# Side-chain swaps in a minibinder against a Pseudomonas helix-turn-helix protein

The starting design was a 76-residue minibinder that lay against its target, a helix-turn-helix domain-containing protein from Pseudomonas, using its second and third helices. All structures and binding effects described here were computed, not measured.

Target sequence: MSPDTLTDQLSLFLDVLETGSFSAAARRHPLTPSAVARRIDNLESAVGSRLFTRSTHAVRATPAGNAFAERARRIIEQLRLARAEA

Starting design: VDPDLVPSPEERRYREELAATYPPMPALARLFDEVMEVGRETGSARRIKQARRDVLELAYAPQRGYRQEQAERRAA

Computed backbone of the complex, before any changes:
């Protein structure tokens, strides 16, 4: 399985949102915190919008980030349920 | 077997648009294809139709939410 699939990138994004921390999300993936931040930066560039605000020690979703998260969460859940029903 | 497992003409146009636009947007086109593969494997037509639509909306959701908030602030 490729660790660079967009499904994996969406899961990483959601982990950062849930934990509020690049470090905590990094522990759930075989990535360093700097690699997590870089992948989030790439995602933000791809969608053309900031998805998180970043303070000195807090990561919070922007309004765009919340909208993105709702769609991303639904996609992942629909795929999971579709496979479970098979 | 189910027509909802097949993308509509509109969905196909948007998917091709994502693939052709910018390198970051082809990743969303690949997610669309991954959703279609799950649909073929599972036959879950209703879920896959919704997931296809949500993938297409990912490209616009951050901008749409941002624009909507700005419009609401102006109206307030």
């Amino acid at each position: 399985m490729s660790p660079d699939t967009l499904t994996d990138q969406l899961s990483l994004f959601l982990d950062v949102l849930e934990t509020g921390s690049f470090s905590a999300a990094a522990r759930r993936h075989p990535l360093t915190p700097s690699a997590v931040a870089r992948r989030i930066d790439n995602l933000e560039s791809a969608v053309g919008s900031r998805l998180f605000t970043r303070s000195t020690h807090a990561v919070r979703a922007t309004p765009a980030g919340n909208a993105f998260a709702e769609r991303a969460r639904r996609i992942i859940e629909q795929l999971r349920l579709a496979r479970a029903e098979a | 077997v189910d027509p909802d497992l097949v993308p509509s003409p509109e969905e196909r146009r948007y998917r091709e648009e994502l693939a052709a636009t910018y390198p970051p947007m082809p990743a969303l086109a690949r997610l669309f294809d991954e959703v279609m593969e799950v649909g073929r494997e599972t036959g879950s037509a209703r879920r896959i139709k919704q997931a296809r639509r949500d993938v297409l909306e990912l490209a616009y959701a951050p901008q749409r939410g941002y624009r909507q908030e700005q419009a609401e602030r102006r109206a307030a």

On the binder's second helix, A27, L28 and L31 gathered around target L6, while V35, V38 and T42 covered target L79, A82 and R83. On its third helix, V55 and L58 met target I75, with L58 also reaching F68. Salt bridges linked binder E41 to target R83, binder R47 to target E85, and binder D54 to target R71 and R74.

Each candidate was built on the baseline, the best design up to that point, and compared with it.

## S44Q

Predicted affinity was essentially unchanged by S44Q. In the loop between the binder's two interface helices, serine had touched target A82 and hydrogen-bonded to target E85. Glutamine kept only the A82 contact, and the salt bridge from binder E41 to target R83 also disappeared, suggesting that neither polar link was critical. The swap was not retained.

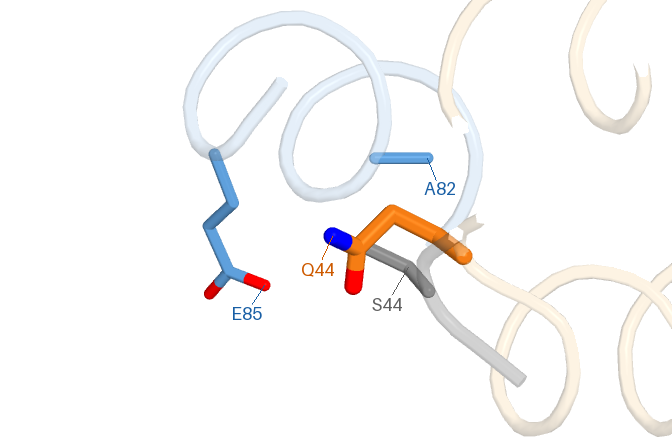
S44Q beside target A82 and E85, with the old side chain in gray, the new one in orange and target residues in blue. In every panel, a dashed line is a polar contact in that particular model; the text counts only contacts that most of the models share.

## S44P and D54E

The calculation strongly disfavored S44P with D54E. No reliable bound arrangement emerged, so the new contacts could not be read. Proline restricts the backbone and may have distorted the binder loop, while the longer glutamate may have fitted poorly against target R71, R74 and I75. The two effects could not be separated.

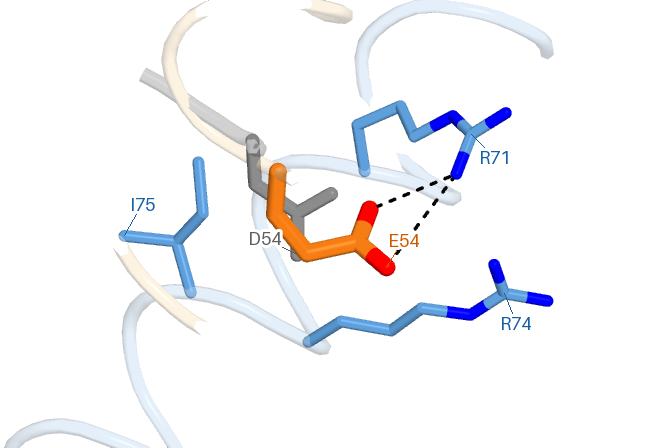
D54E with target R71, R74 and I75.

## D54N and V55L

Combining D54N and V55L left predicted affinity about level. Asparagine gave up the salt bridges of binder D54 but hydrogen-bonded to target R71 and lay against R74 and I75. Leucine at binder position 55 met target I75, as valine had. The site appeared to tolerate a neutral amide beside a larger hydrophobic residue, and the baseline stood.

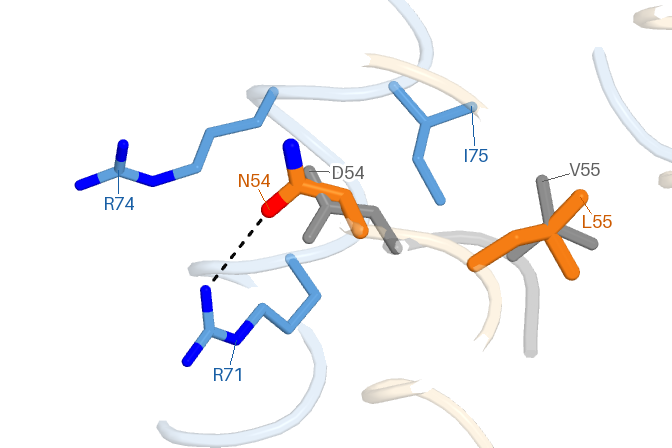
D54N and V55L with target R71, R74 and I75.

## I48F

Predicted affinity decreased with I48F. The isoleucine, on the binder's third helix, had only grazed target L79 and A82, and the phenylalanine candidate could not be placed with confidence. A rigid ring may have needed more room than this position offered.

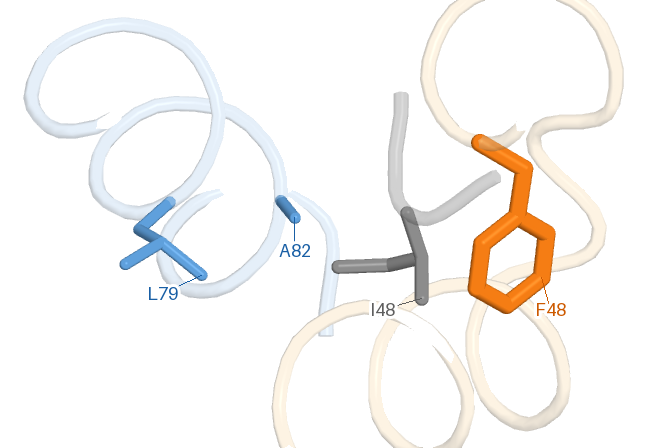
I48F near target L79 and A82.

## G65Y

G65Y was neither favored nor disfavored by the calculation. Glycine, farther along the binder's third helix, had made no consistent contact, whereas tyrosine reached target P63 and A64. Those small nonpolar residues offered a plausible surface for a ring, but covering them brought no clear benefit here, and the swap was set aside.

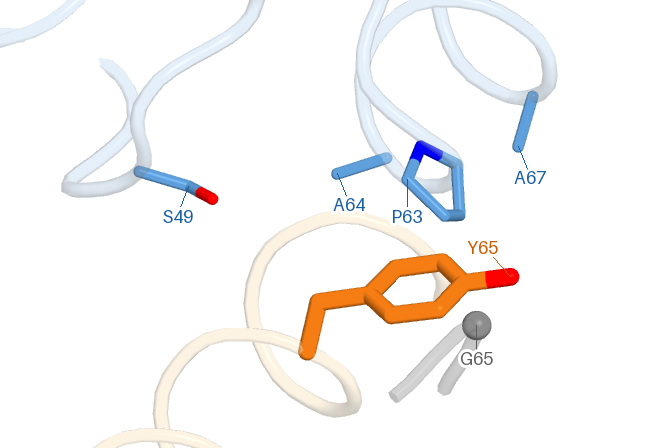
G65Y with target S49, P63, A64 and A67, the old binder superimposed on the new pose.

## A27R and E69D

Together, A27R and E69D made little difference to predicted affinity. Binder position 27 exchanged alanine's contact with target L6 for an arginine contact with target Q9. At binder position 69, the shorter aspartate lost glutamate's contact with target P63. Both original contacts may have been peripheral, although opposing effects could have cancelled. Neither swap was kept.

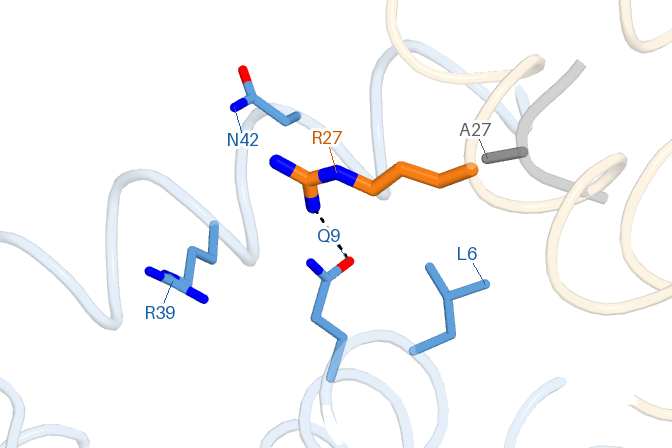
A27R with target L6, Q9, R39 and N42.

## D54Q

With D54Q alone, predicted affinity stayed close to the baseline. Glutamine remained against target R74 and I75 without the salt bridges to R71 and R74, and binder Q50 gained a contact with target Q78. As with asparagine, the result implied that binder position 54 did not need a negative charge, perhaps because exposed salt bridges compete with water. Aspartate remained in place.

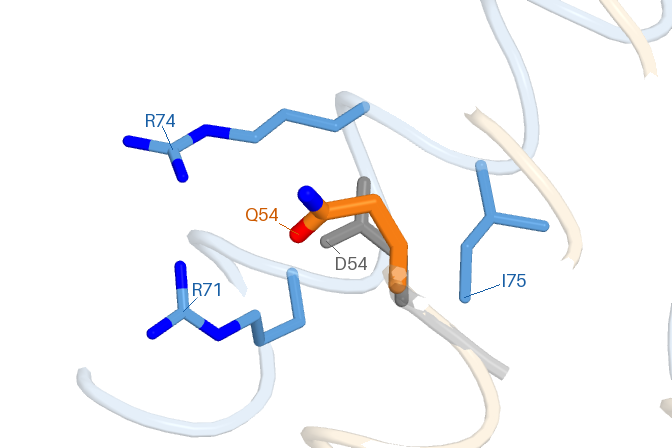
D54Q with target R71, R74 and I75.

## R47D

The calculation disfavored R47D. Near the start of the binder's third helix, arginine had stretched across target Q78, L81 and A82, hydrogen-bonding to Q78 and pairing with E85. The aspartate candidate yielded no dependable pose. Placing a negative charge near target E85 was a plausible cause.

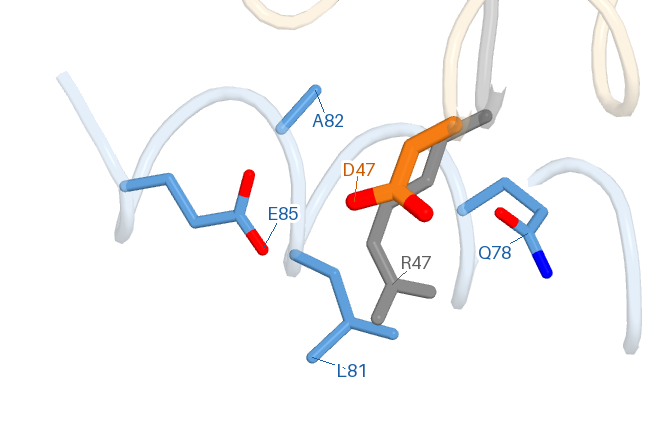
R47D with target Q78, L81, A82 and E85.

## R47N

R47N produced no appreciable change in predicted affinity and was not adopted. Asparagine lost arginine's contacts with target Q78 and L81, but still touched A82 and formed a hydrogen bond to E85. Because asparagine and aspartate are similar in size, the contrast pointed to charge repulsion, more than lost length, as the difficulty with R47D.

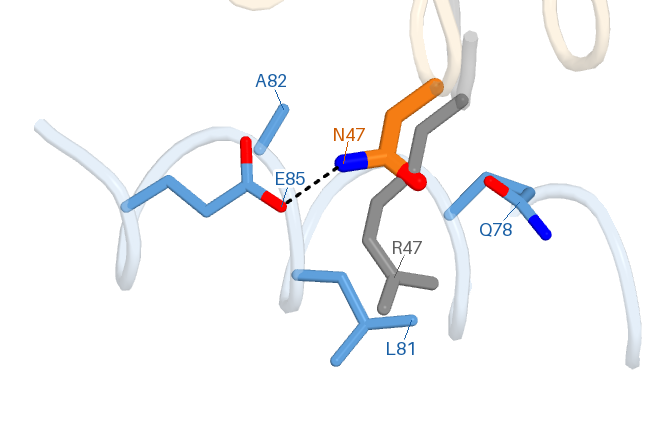
R47N with target Q78, L81, A82 and E85.

## P62M

Predicted affinity increased sharply with P62M. Proline, within the binder's third helix, had rested on target V47, whereas methionine reached target F68. Binder A27 and E34 also gained contacts with target A46 and L6, respectively.

A flexible, nonpolar methionine suits an aromatic neighbor, and removing proline restores a backbone hydrogen-bond donor to a helix. Either effect could have contributed. This candidate became the baseline.

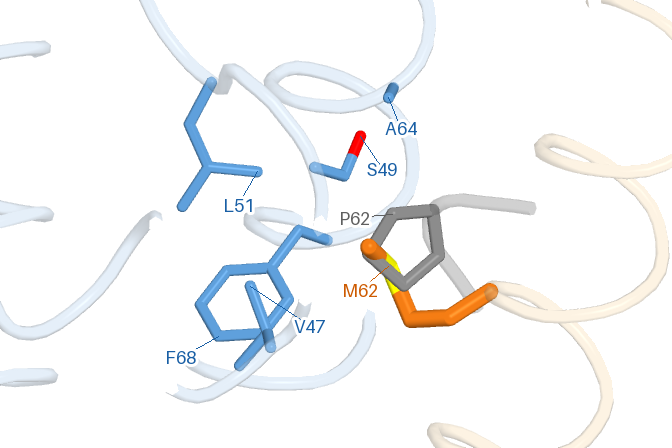
P62M with target V47, S49, L51, A64 and F68.

## A51L

On the new baseline, A51L caused a large decrease in predicted affinity. The alanine, on the binder's third helix, had made only glancing contact with target I75, Q78 and L79. Leucine gave no trustworthy pose, suggesting that this space was too tight for a branched side chain.

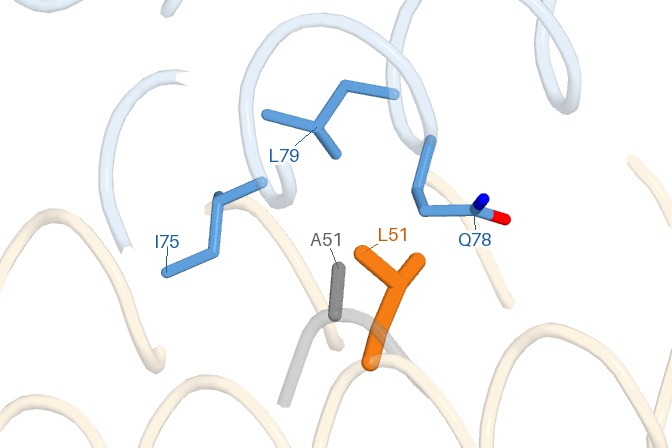
A51L facing target I75, Q78 and L79.

## A51W

A51W was strongly disfavored by the calculation. The bulkier tryptophan likewise left the complex without a well-defined arrangement. Both results were consistent with binder A51 allowing the binder and target helices to approach closely. Light contact evidently did not guarantee an empty pocket.

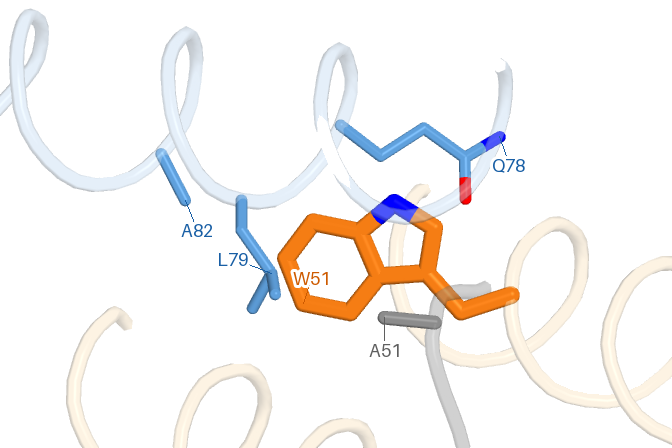
A51W facing target Q78, L79 and A82.

## L31A

Predicted affinity fell steeply with L31A. In the baseline, this leucine on the binder's second helix lay against target L6, T7 and L10, whereas alanine reached only L6. Binder E34 also lost its hydrogen bond to the backbone of target T7. Leucine probably both buried this largely nonpolar patch and helped position the neighboring glutamate.

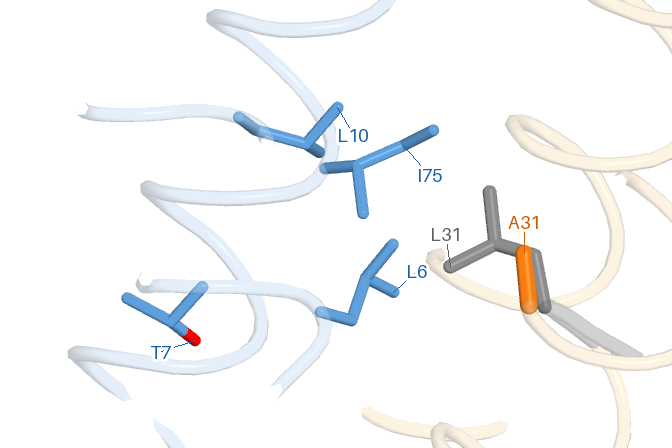
L31A with target L6, T7, L10 and I75.

## E34W

The calculation weighed heavily against E34W. Binder E34 had touched target T5 and L6 and hydrogen-bonded to the backbone of L6 and T7. Tryptophan contacted target P3, T7 and L79 but formed neither bond. Backbone NH groups at the start of a helix lack partners within it, so a carboxylate suits them well. The new nonpolar contacts apparently could not replace that interaction.

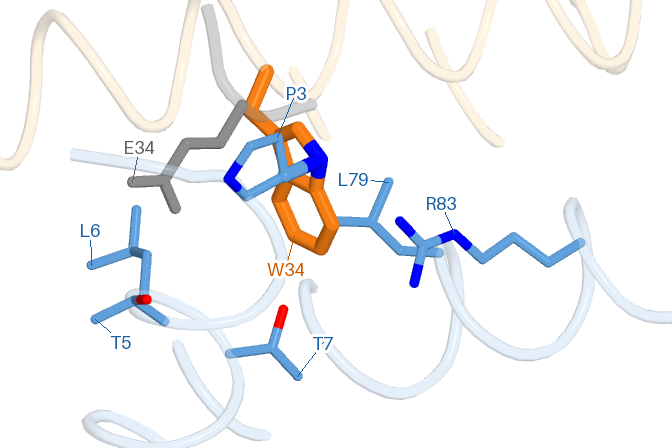
E34W with target P3, T5, L6, T7, L79 and R83.

## R30F and E34A

Pairing R30F with E34A greatly decreased predicted affinity. Binder R30 had only brushed target L6, and phenylalanine met target M1 instead. Alanine at binder position 34 touched target P3 but could not make glutamate's hydrogen bonds. Their loss was a likely cause, in keeping with E34W, although R30F may have contributed.

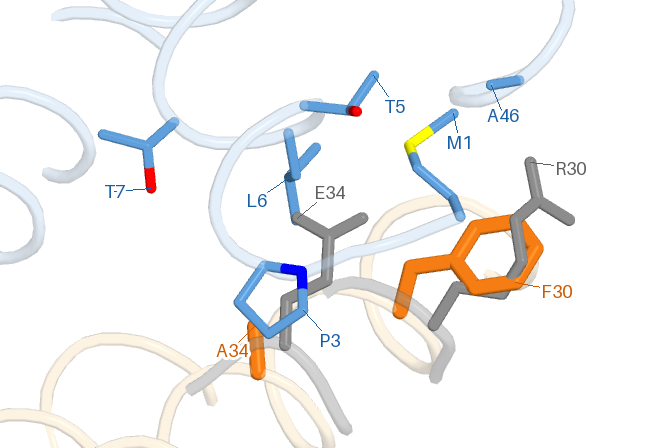
E34A and R30F with target M1, P3, T5, L6, T7 and A46.

## S44Q and G65Y

Predicted affinity increased when S44Q and G65Y were introduced together. Binder Q44 touched target A82, as serine had. Tyrosine, where glycine had offered no lasting contact, covered target P63, A64 and A67. Binder M62 also gained target A67, and binder L28 gained target V47.

Each swap had been neutral in the starting design. An extended nonpolar patch formed by binder M62 and Y65 was a plausible explanation, but neither swap was tested alone alongside M62. Both were carried forward.

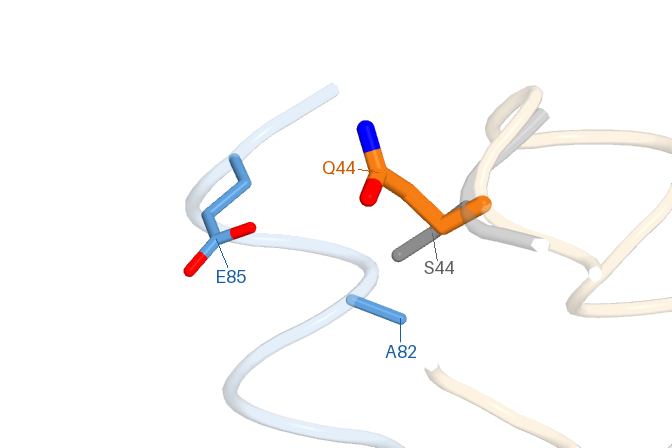
S44Q with target A82 and E85.

## M25F

The calculation favored M25F, which joined the baseline. Neither methionine nor phenylalanine at this position on the binder's second helix made sustained contact with the target. Elsewhere, binder Q44 gained target E85 and binder A51 lost target Q78. These contacts did not explain the result, though the ring may have improved the binder's internal packing.

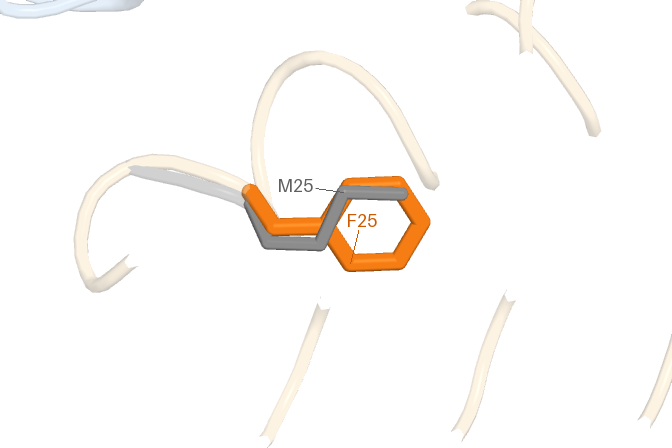
M25F, with no target residue near enough to be drawn.

## Q70R

Predicted affinity held steady with Q70R. Neither glutamine nor arginine, late in the binder's third helix, consistently touched the target. The added positive charge apparently had no partner there, and the swap was not kept.

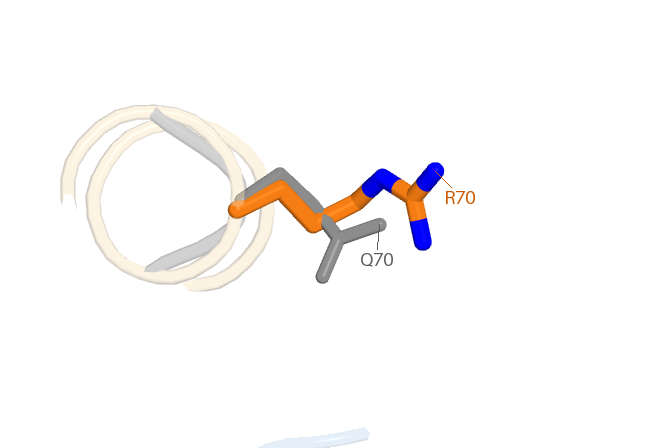
Q70R, with no target residue close enough to show.

## R64E

R64E left predicted affinity much as it was. Binder R64 had sat near the like-charged target R71 in the starting design, but in this baseline it made no regular target contact, and neither did glutamate. Binder E57 gained a salt bridge to target R74 while losing its packing against R71. The charge reversal was not retained.

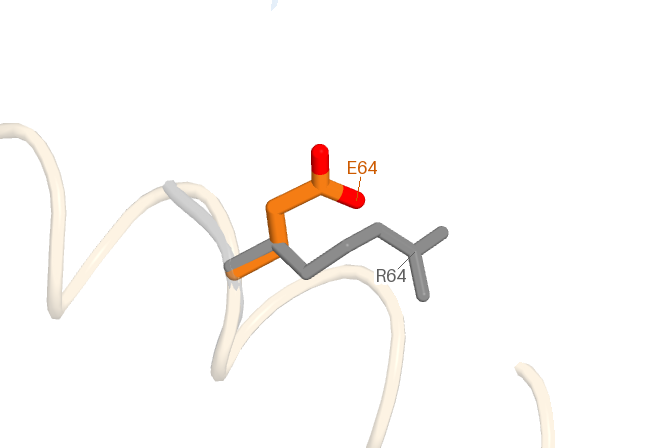
R64E, with no target residue within drawing range.

## The final design

The best design carried M25F, S44Q, P62M and G65Y. Its predicted affinity was far higher than that of the start, and its interface was modelled with confidence.

Final design: VDPDLVPSPEERRYREELAATYPPFPALARLFDEVMEVGRETGQARRIKQARRDVLELAYAMQRYYRQEQAERRAA

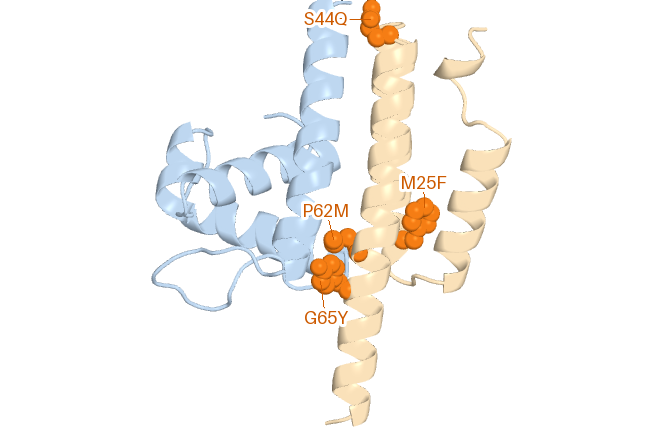
The final complex, with the target in pale blue, the binder in pale orange and side chains that differ from the start as orange spheres.

## What the predictions favored at this target

The predictions favored nonpolar coverage of two target patches. At target L6, T7 and L10, binder position 31 needed more bulk than alanine supplied, and leucine served. Around target P63, A64, A67 and F68, methionine was much preferred to proline at binder position 62, with Y65 extending the patch in a swap favored together with S44Q. Binder V35, V38, V55 and L58 supplied further nonpolar contact along target F68, I75 and L79, although their individual contributions were not isolated. Away from the interface, phenylalanine was preferred to methionine at binder position 25.

Among polar contacts, the calculation most clearly favored binder E34, whose carboxylate met the backbone of target L6 and T7. Salt bridges appeared more negotiable. Binder position 47 accepted arginine or asparagine beside target E85, and position 54 accepted aspartate or a neutral amide beside target R74.

The predictions argued against enlarging binder A51, placing phenylalanine at position 48, putting aspartate at position 47, and combining S44P with D54E. They favored keeping both L31 and E34, and keeping the side chain at binder position 51 small where it faced target I75, Q78 and L79.